# Side-chain swaps in a minibinder for a bacterial oxidoreductase domain

The target is a bacterial pyruvate/ketoisovalerate oxidoreductase catalytic domain-containing protein.

Target sequence: MILKILLSGDGGQGIQLIADMICRVSFEAGWHVTSIPNYGLEQRGGVSLNFIQISDKKIVYPKFSKPDVLLIMSSQARERTEEYQKDSKDIKILDIKEIEDNLKKNNVSMQSYNVFCLGMITKILEEKNICKKEDVFTLIEKKLSTKLGWEENKRVWGFSILN

Starting minibinder: GFEEFLNQIGEMLFRFWEMLEKTPTYSLEKALLIDKIFMNLEKYKESGNPEHLERIIKLAREAAKDSEKLKRYVKAFTKFVRRDLKKLQQ

Computed backbone of the complex, before any changes:
């Protein structure tokens, strides 16, 4: 089984943190995993990307053109990933624009949007029997529990997995 | 066979991308060319239509235009693709 996840957003929105958590939990669960960040250089627009593959077989090359899941955390990222949105019949698009009003209504700080998005993706991983949500939380706690904003991130994680 | 040929092309194109990202002239424009390259590789995988391989070659040449090292790589890639494609058709 192969799952192809393309994460996209602005620099500073924590795309690489989301990638690190997904890849680590999947690797520890026994899957073959690749993750390829694609930062802008002297870049126009500041878009952060990460191409993730999770497979029960060795991954020959780590790039793809047809994601199963596409996370869009900014308008620049939406524009940058336009071609990926067109070529997939069964793509699951997670666009922050579609959920942002709900996040604001529930007092989710913009700095914790990445944790909410990680929760959304974790539900997909669990549905596909890739990992358990408790294992993802263990990694988040290990990474973030000593840092500023932990209580907010912990609350946002709980909110993301309940919905 | 076809699967092995496809894997070899994919590995060569991934190495091309790695080299391209390290050049001082790497840009959003070149990143979009790489996107199109891998989109055509997927279309070749789905259809077997060699037209997609020719499109990959053209896109790779454009991406490599500023680097003699990368131009040489694309020439070797082109030679590999065309010769091994001929073998598959026999």
């Amino acid at each position: 089984m192969i799952l192809k996840i393309l994460l996209s957003g602005d620099g500073g929105q924590g795309i690489q943190l989301i990638a690190d958590m997904i890849c680590r939990v999947s690797f520890e669960a026994g899957w073959h995993v690749t993750s390829i960040p694609n930062y802008g250089l002297e870049q126009r627009g500041g878009v952060s990307l990460n191409f993730i593959q999770i497979s029960d077989k060795k991954i020959v090359y780590p790039k793809f053109s047809k994601p199963d899941v596409l996370l869009i955390m900014s308008s620049q990222a939406r524009e940058r990933t336009e071609e990926y949105q067109k070529d997939s019949k069964d793509i699951k698009i997670l666009d922050i624009k579609e959920i942002e009003d709900n996040l604001k209504k529930n007092n989710v700080s913009m700095q914790s949007y990445n944790v909410f998005c990680l929760g959304m993706i974790t539900k997909i991983l669990e549905e596909k029997n890739i990992c358990k949500k408790e294992d993802v939380f263990t990694l988040i706690e290990k990474k973030l529990s000593t840092k500023l904003g932990w209580e907010e991130n912990k609350r946002v994680w709980g909110f993301s997995i309940l919905n | 066979g076809f699967e092995e040929f496809l894997n070899q092309i994919g590995e060569m194109l991934f190495r091309f991308w790695e080299m391209l990202e390290k050049t001082p002239t790497y840009s959003l424009e070149k990143a979009l060319l790489i996107d199109k390259i891998f989109m055509n590789l997927e279309k070749y995988k789905e259809s077997g239509n060699p037209e997609h391989l020719e499109r990959i070659i053209k896109l790779a040449r454009e991406a490599a235009k500023d680097s003699e090292k990368l131009k040489r790589y694309v020439k070797a890639f082109t030679k590999f693709v065309r010769r091994d494609l001929k073998k598959l058709q026999q």

All structures and binding outcomes here are computed predictions, and none has been measured.

1. If I swap Leu59 to Lys in the binder's third helix, does binding go down? Yes, predicted binding drops, and the starting design remains the current lead. Leu59 has no steady contact with the target, and the variant cannot be placed on it reliably. A charge here may disturb the binder's own fold, but the contacts cannot settle that.

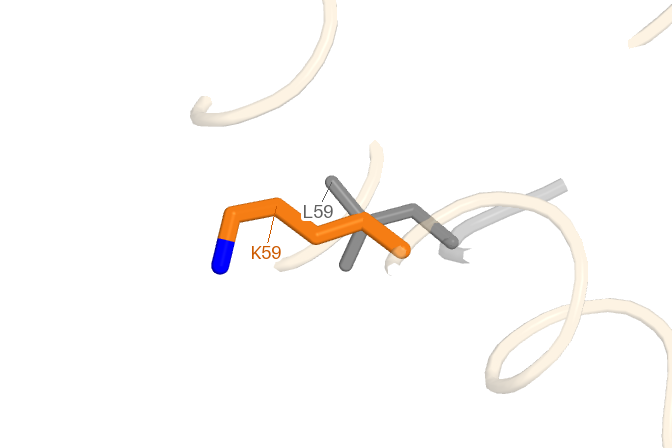
Leu59 to Lys, with the old side chain gray and the new one orange; target residues, blue in close-ups, are too distant to appear. Throughout, dashed lines are the polar contacts of just the one model drawn; the text follows the consensus of the predictions, so the two can differ.

2. True or false: with Glu11 to Met in the first helix, the binder no longer binds as well as the current lead. False; it is predicted to bind better, and Met11 is kept. Both side chains rest against the target's Val60. That hydrophobic neighbor probably suits a flexible, nonpolar methionine better than a charged glutamate.

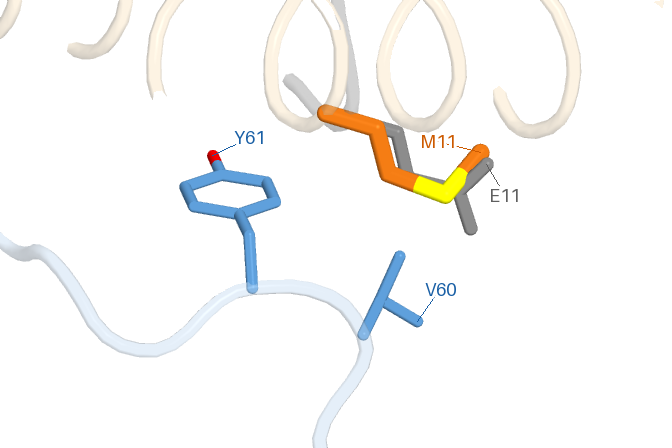
Glu11 to Met, beside the target's Val60 and Tyr61.

3. Does swapping Glu18 to Lys, also in the first helix, hurt or help binding? It helps in the prediction, and Lys18 joins the lead. Glutamate has no steady partner here, whereas lysine donates a hydrogen bond to the backbone of the target's Pro37, which a carboxylate cannot do. The binder's Glu21 also gains packing and a backbone hydrogen bond with the target's Tyr39.

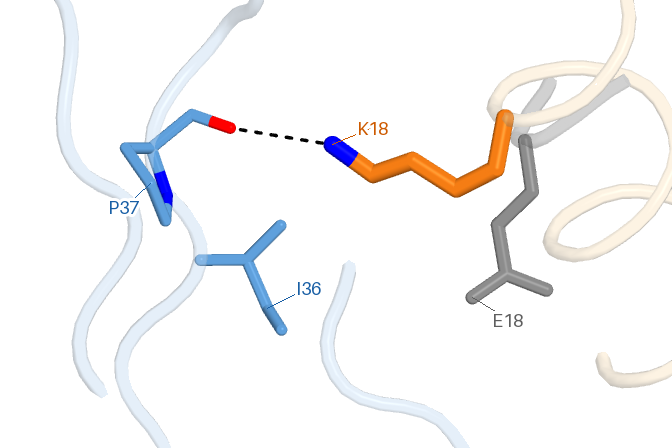
Glu18 to Lys, with the target's Ile36 and Pro37.

4. Would Glu42 to Asp, in the second helix, be a step backward for this binder? No, the prediction is more like standing still, so Glu42 stays. The shorter aspartate trades packing against the target's Lys66 for a hydrogen bond to neighboring Ser65, while the binder's Met39 loses touch with the target's Tyr84. The gain and losses may roughly cancel.

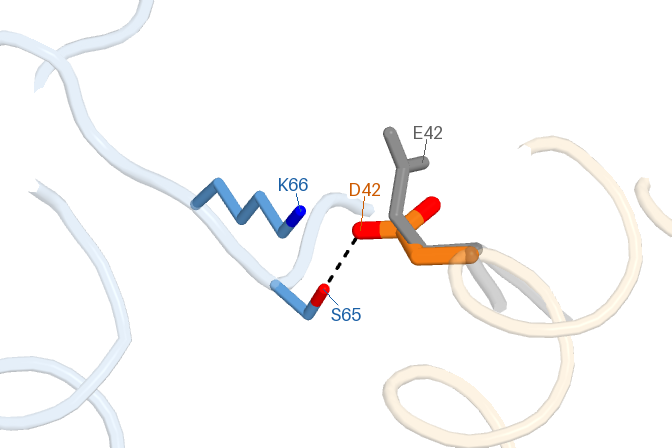
Glu42 to Asp, near the target's Ser65 and Lys66.

5. Does the Glu42 to Tyr variant bind less well than the current lead? Yes, it is predicted to bind far less well and is set aside. Glu42 lies against the target's Lys66, but with tyrosine no trustworthy bound arrangement emerges. Since aspartate is tolerated, the bulky ring or the lost negative charge could be responsible.

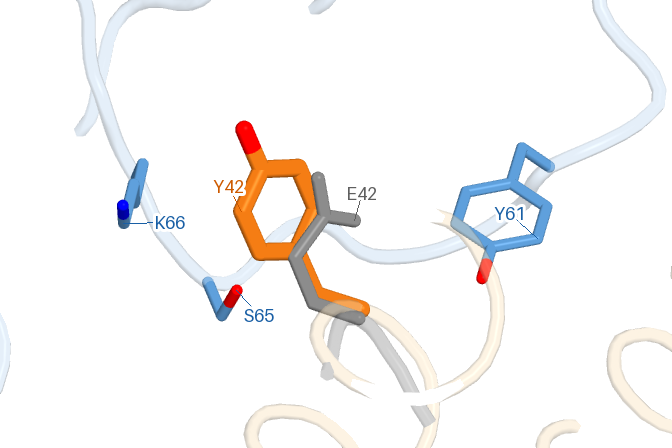
Glu42 to Tyr, with the target's Tyr61, Ser65 and Lys66.

6. Would one anticipate weaker predicted binding from Leu6 to Val, in the binder's first helix? No; better binding is predicted, and Val6 is carried forward. Leucine and the smaller valine both only graze the target's Tyr61, so the contacts do not explain the improvement.

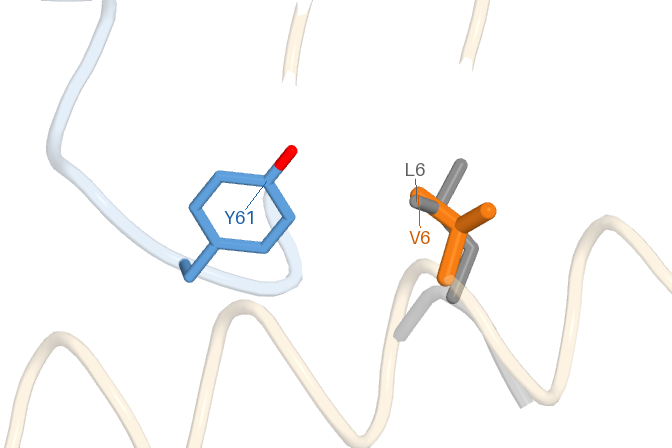
Leu6 to Val, beside the target's Tyr61.

7. If I introduce Phe38 to Trp in the binder's second helix, does binding go down? No, predicted binding goes up, and Trp38 enters the lead. Phenylalanine sits against the target's Tyr61 and Lys63. Tryptophan sits against Lys63 and Phe64 and adds a hydrogen bond to the Lys63 backbone. Its broader ring and NH donor seem to outweigh the loss of contact between the binder's Met39 and the target's Tyr84.

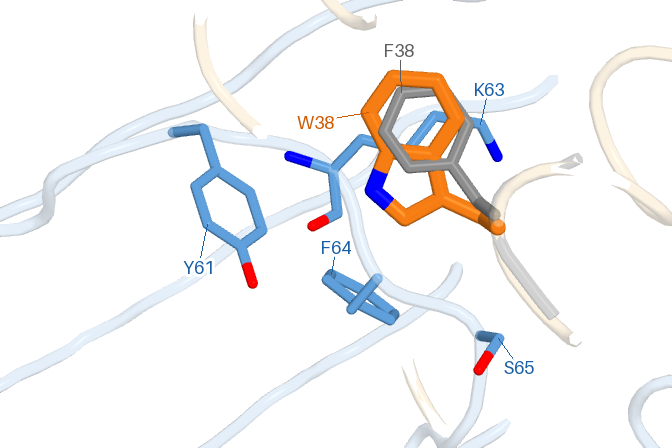
Phe38 to Trp, among the target's Tyr61, Lys63, Phe64 and Ser65.

8. True or false: with Tyr26 to Ile in a binder loop, the design no longer binds as well as the current lead. True, modelled binding is weaker, so Tyr26 stays. In the lead, tyrosine makes no lasting target contact. Isoleucine meets the target's Leu41, and its backbone hydrogen-bonds to the target's Arg44. These additions leave the decline unexplained: extra contacts need not make a better design.

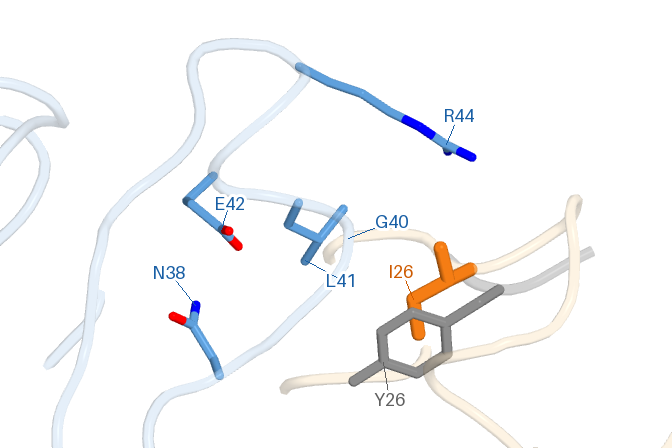
Tyr26 to Ile, with target residues including Leu41, Glu42 and Arg44.

9. Does Lys18 to Ile, in the first helix, hurt or help the binder? It hurts predicted binding badly, and the lead keeps Lys18. The hydrogen bond to the backbone of the target's Pro37 disappears, and isoleucine finds no steady contact in its place. Together with the glutamate result, this suggests that the position rewards a long side chain with a donor at its tip.

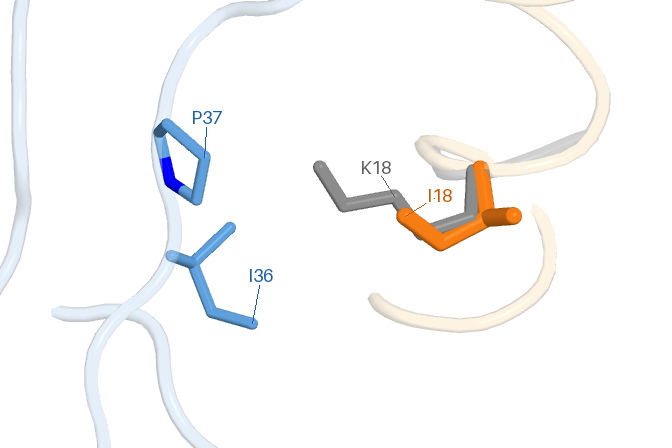
Lys18 to Ile, near the target's Ile36 and Pro37.

10. Would Ile34 to Tyr, in the second helix, be a step backward for this binder? Yes, computed binding worsens sharply, so Ile34 stays. Isoleucine just brushes the target's Lys63. Tyrosine presses against it, but the binder's Leu41 loses its contact with the target's Tyr61. The larger ring may shift how the helix sits on this target loop.

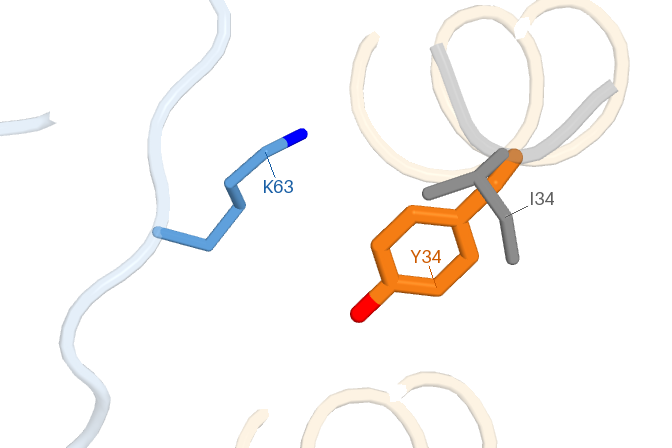
Ile34 to Tyr, beside the target's Lys63.

11. Does the variant with Asp35 to Pro, in the same helix, bind less well than the current lead? Yes, far less well by prediction, and Asp35 is retained. Aspartate forms salt bridges with the target's Lys63 and Arg80, and both hydrogen-bonds to and leans on its Tyr84. With proline the binder sits differently, placing this residue against the target's Thr34, Ile36 and Pro62. Proline removes the charge and tends to disrupt helices, and either effect could matter.

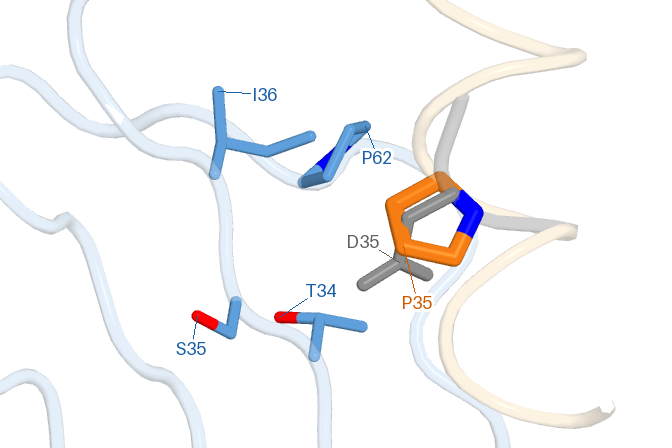
Asp35 to Pro, with the old binder overlaid on the new pose near the target's Thr34, Ser35, Ile36 and Pro62.

12. Would one anticipate weaker predicted binding from Trp38 to Gln, in the binder's second helix? Yes, predicted binding is much weaker, and Trp38 stays. Glutamine preserves the packing against the target's Lys63 and Phe64 and the hydrogen bond to the Lys63 backbone. Meanwhile, the binder's Glu42 leaves the target's Lys66 for Phe64 and the Ser65 backbone. The hydrogen bond alone appears insufficient, and tryptophan's broad aromatic surface probably matters too.

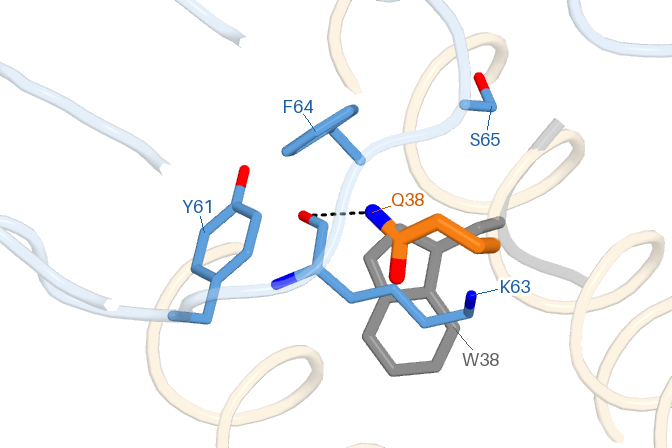
Trp38 to Gln, among the target's Tyr61, Lys63, Phe64 and Ser65.

13. If I swap Val6 to Ile in the binder's first helix, does binding go down? No, predicted binding holds steady, and the lead keeps Val6. Either residue only skims the target's Tyr61. Both branch close to the backbone, unlike leucine, so shape may matter here, although the contacts show no difference.

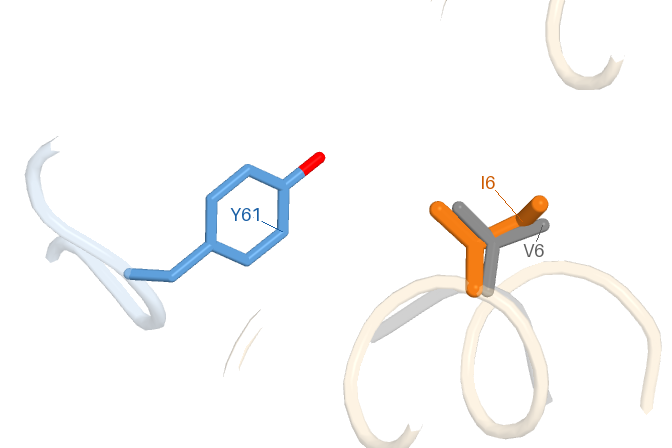
Val6 to Ile, next to the target's Tyr61.

14. True or false: with Trp17 to His in the first helix, the binder no longer binds as well as the current lead. True, it is expected to bind less well, so Trp17 remains. Tryptophan spans the target's Ile36, Phe51 and Lys63, while the smaller histidine reaches only Lys63. Binder Lys18 also loses its hydrogen bond to target Pro37, and binder Asp35 its salt bridge to target Lys63. New packing of binder Phe14 on target Lys63, and of binder Met39 on target Tyr84, apparently cannot compensate.

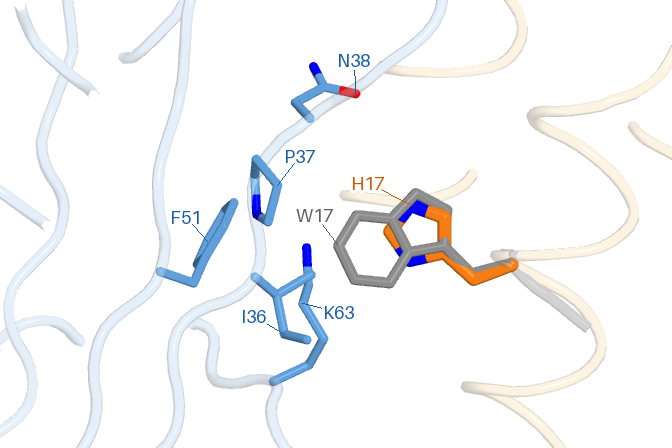
Trp17 to His, with target residues including Ile36, Phe51 and Lys63.

15. Does Met39 to Asn, in the second helix, hurt or help the binder? It hurts predicted binding severely, and Met39 stays. Methionine lies against the target's Ser65 and Glu83, while the variant's placement is too uncertain to describe. A short, polar asparagine may lack the necessary reach, and it is also less suited to a helix.

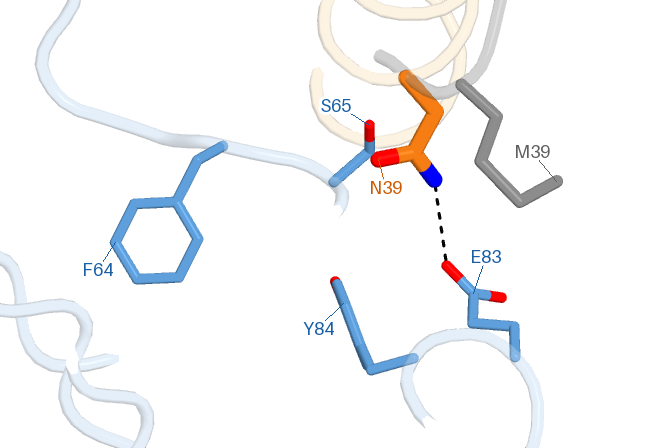
Met39 to Asn, near the target's Phe64, Ser65, Glu83 and Tyr84.

The best design overall is the lead from step 7, which combines Leu6 to Val, Glu11 to Met, Glu18 to Lys and Phe38 to Trp. It is predicted to bind far better than the start, with a confidently modelled interface.

Final sequence: GFEEFVNQIGMMLFRFWKMLEKTPTYSLEKALLIDKIWMNLEKYKESGNPEHLERIIKLAREAAKDSEKLKRYVKAFTKFVRRDLKKLQQ

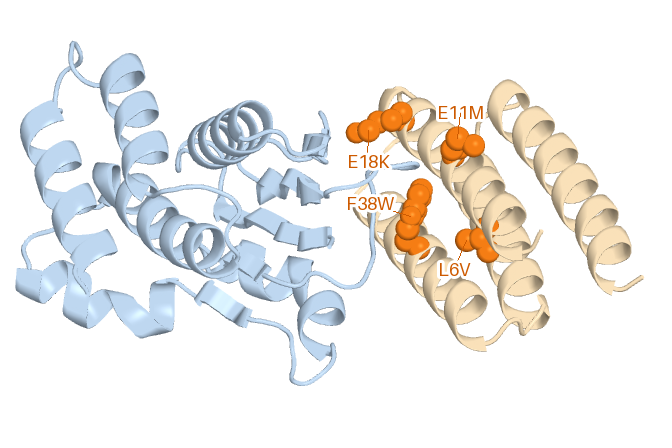
The whole final complex, with the target pale blue, the binder pale orange and side chains that differ from the start as orange spheres.

So what does this target want? The predictions favor two binder helices covering its Val60 to Lys66 loop, the strand at Ile36 and Pro37, and the helix bearing Arg80, Glu83 and Tyr84.

On the binder's first helix, they favor nonpolar Met11 against target Val60, a large aromatic Trp17 across target Ile36, Phe51 and Lys63, and a long donor, Lys18, reaching the target's Pro37 backbone. Valine or isoleucine suits position 6.

On the second helix, they favor acidic Asp35 paired with target Lys63 and Arg80, Trp38 offering both a broad ring and a hydrogen bond, a long Met39, and either acid at position 42. The binder's Asn7, Phe14, Leu41 and Glu46 also contact the target, but no swap tests them.

The predictions argue against smaller polar replacements at binder positions 17, 38 and 39, tyrosine at 34 or 42, isoleucine at 18 or 26, proline at 35, and lysine at 59, even though that last position lies away from the interface.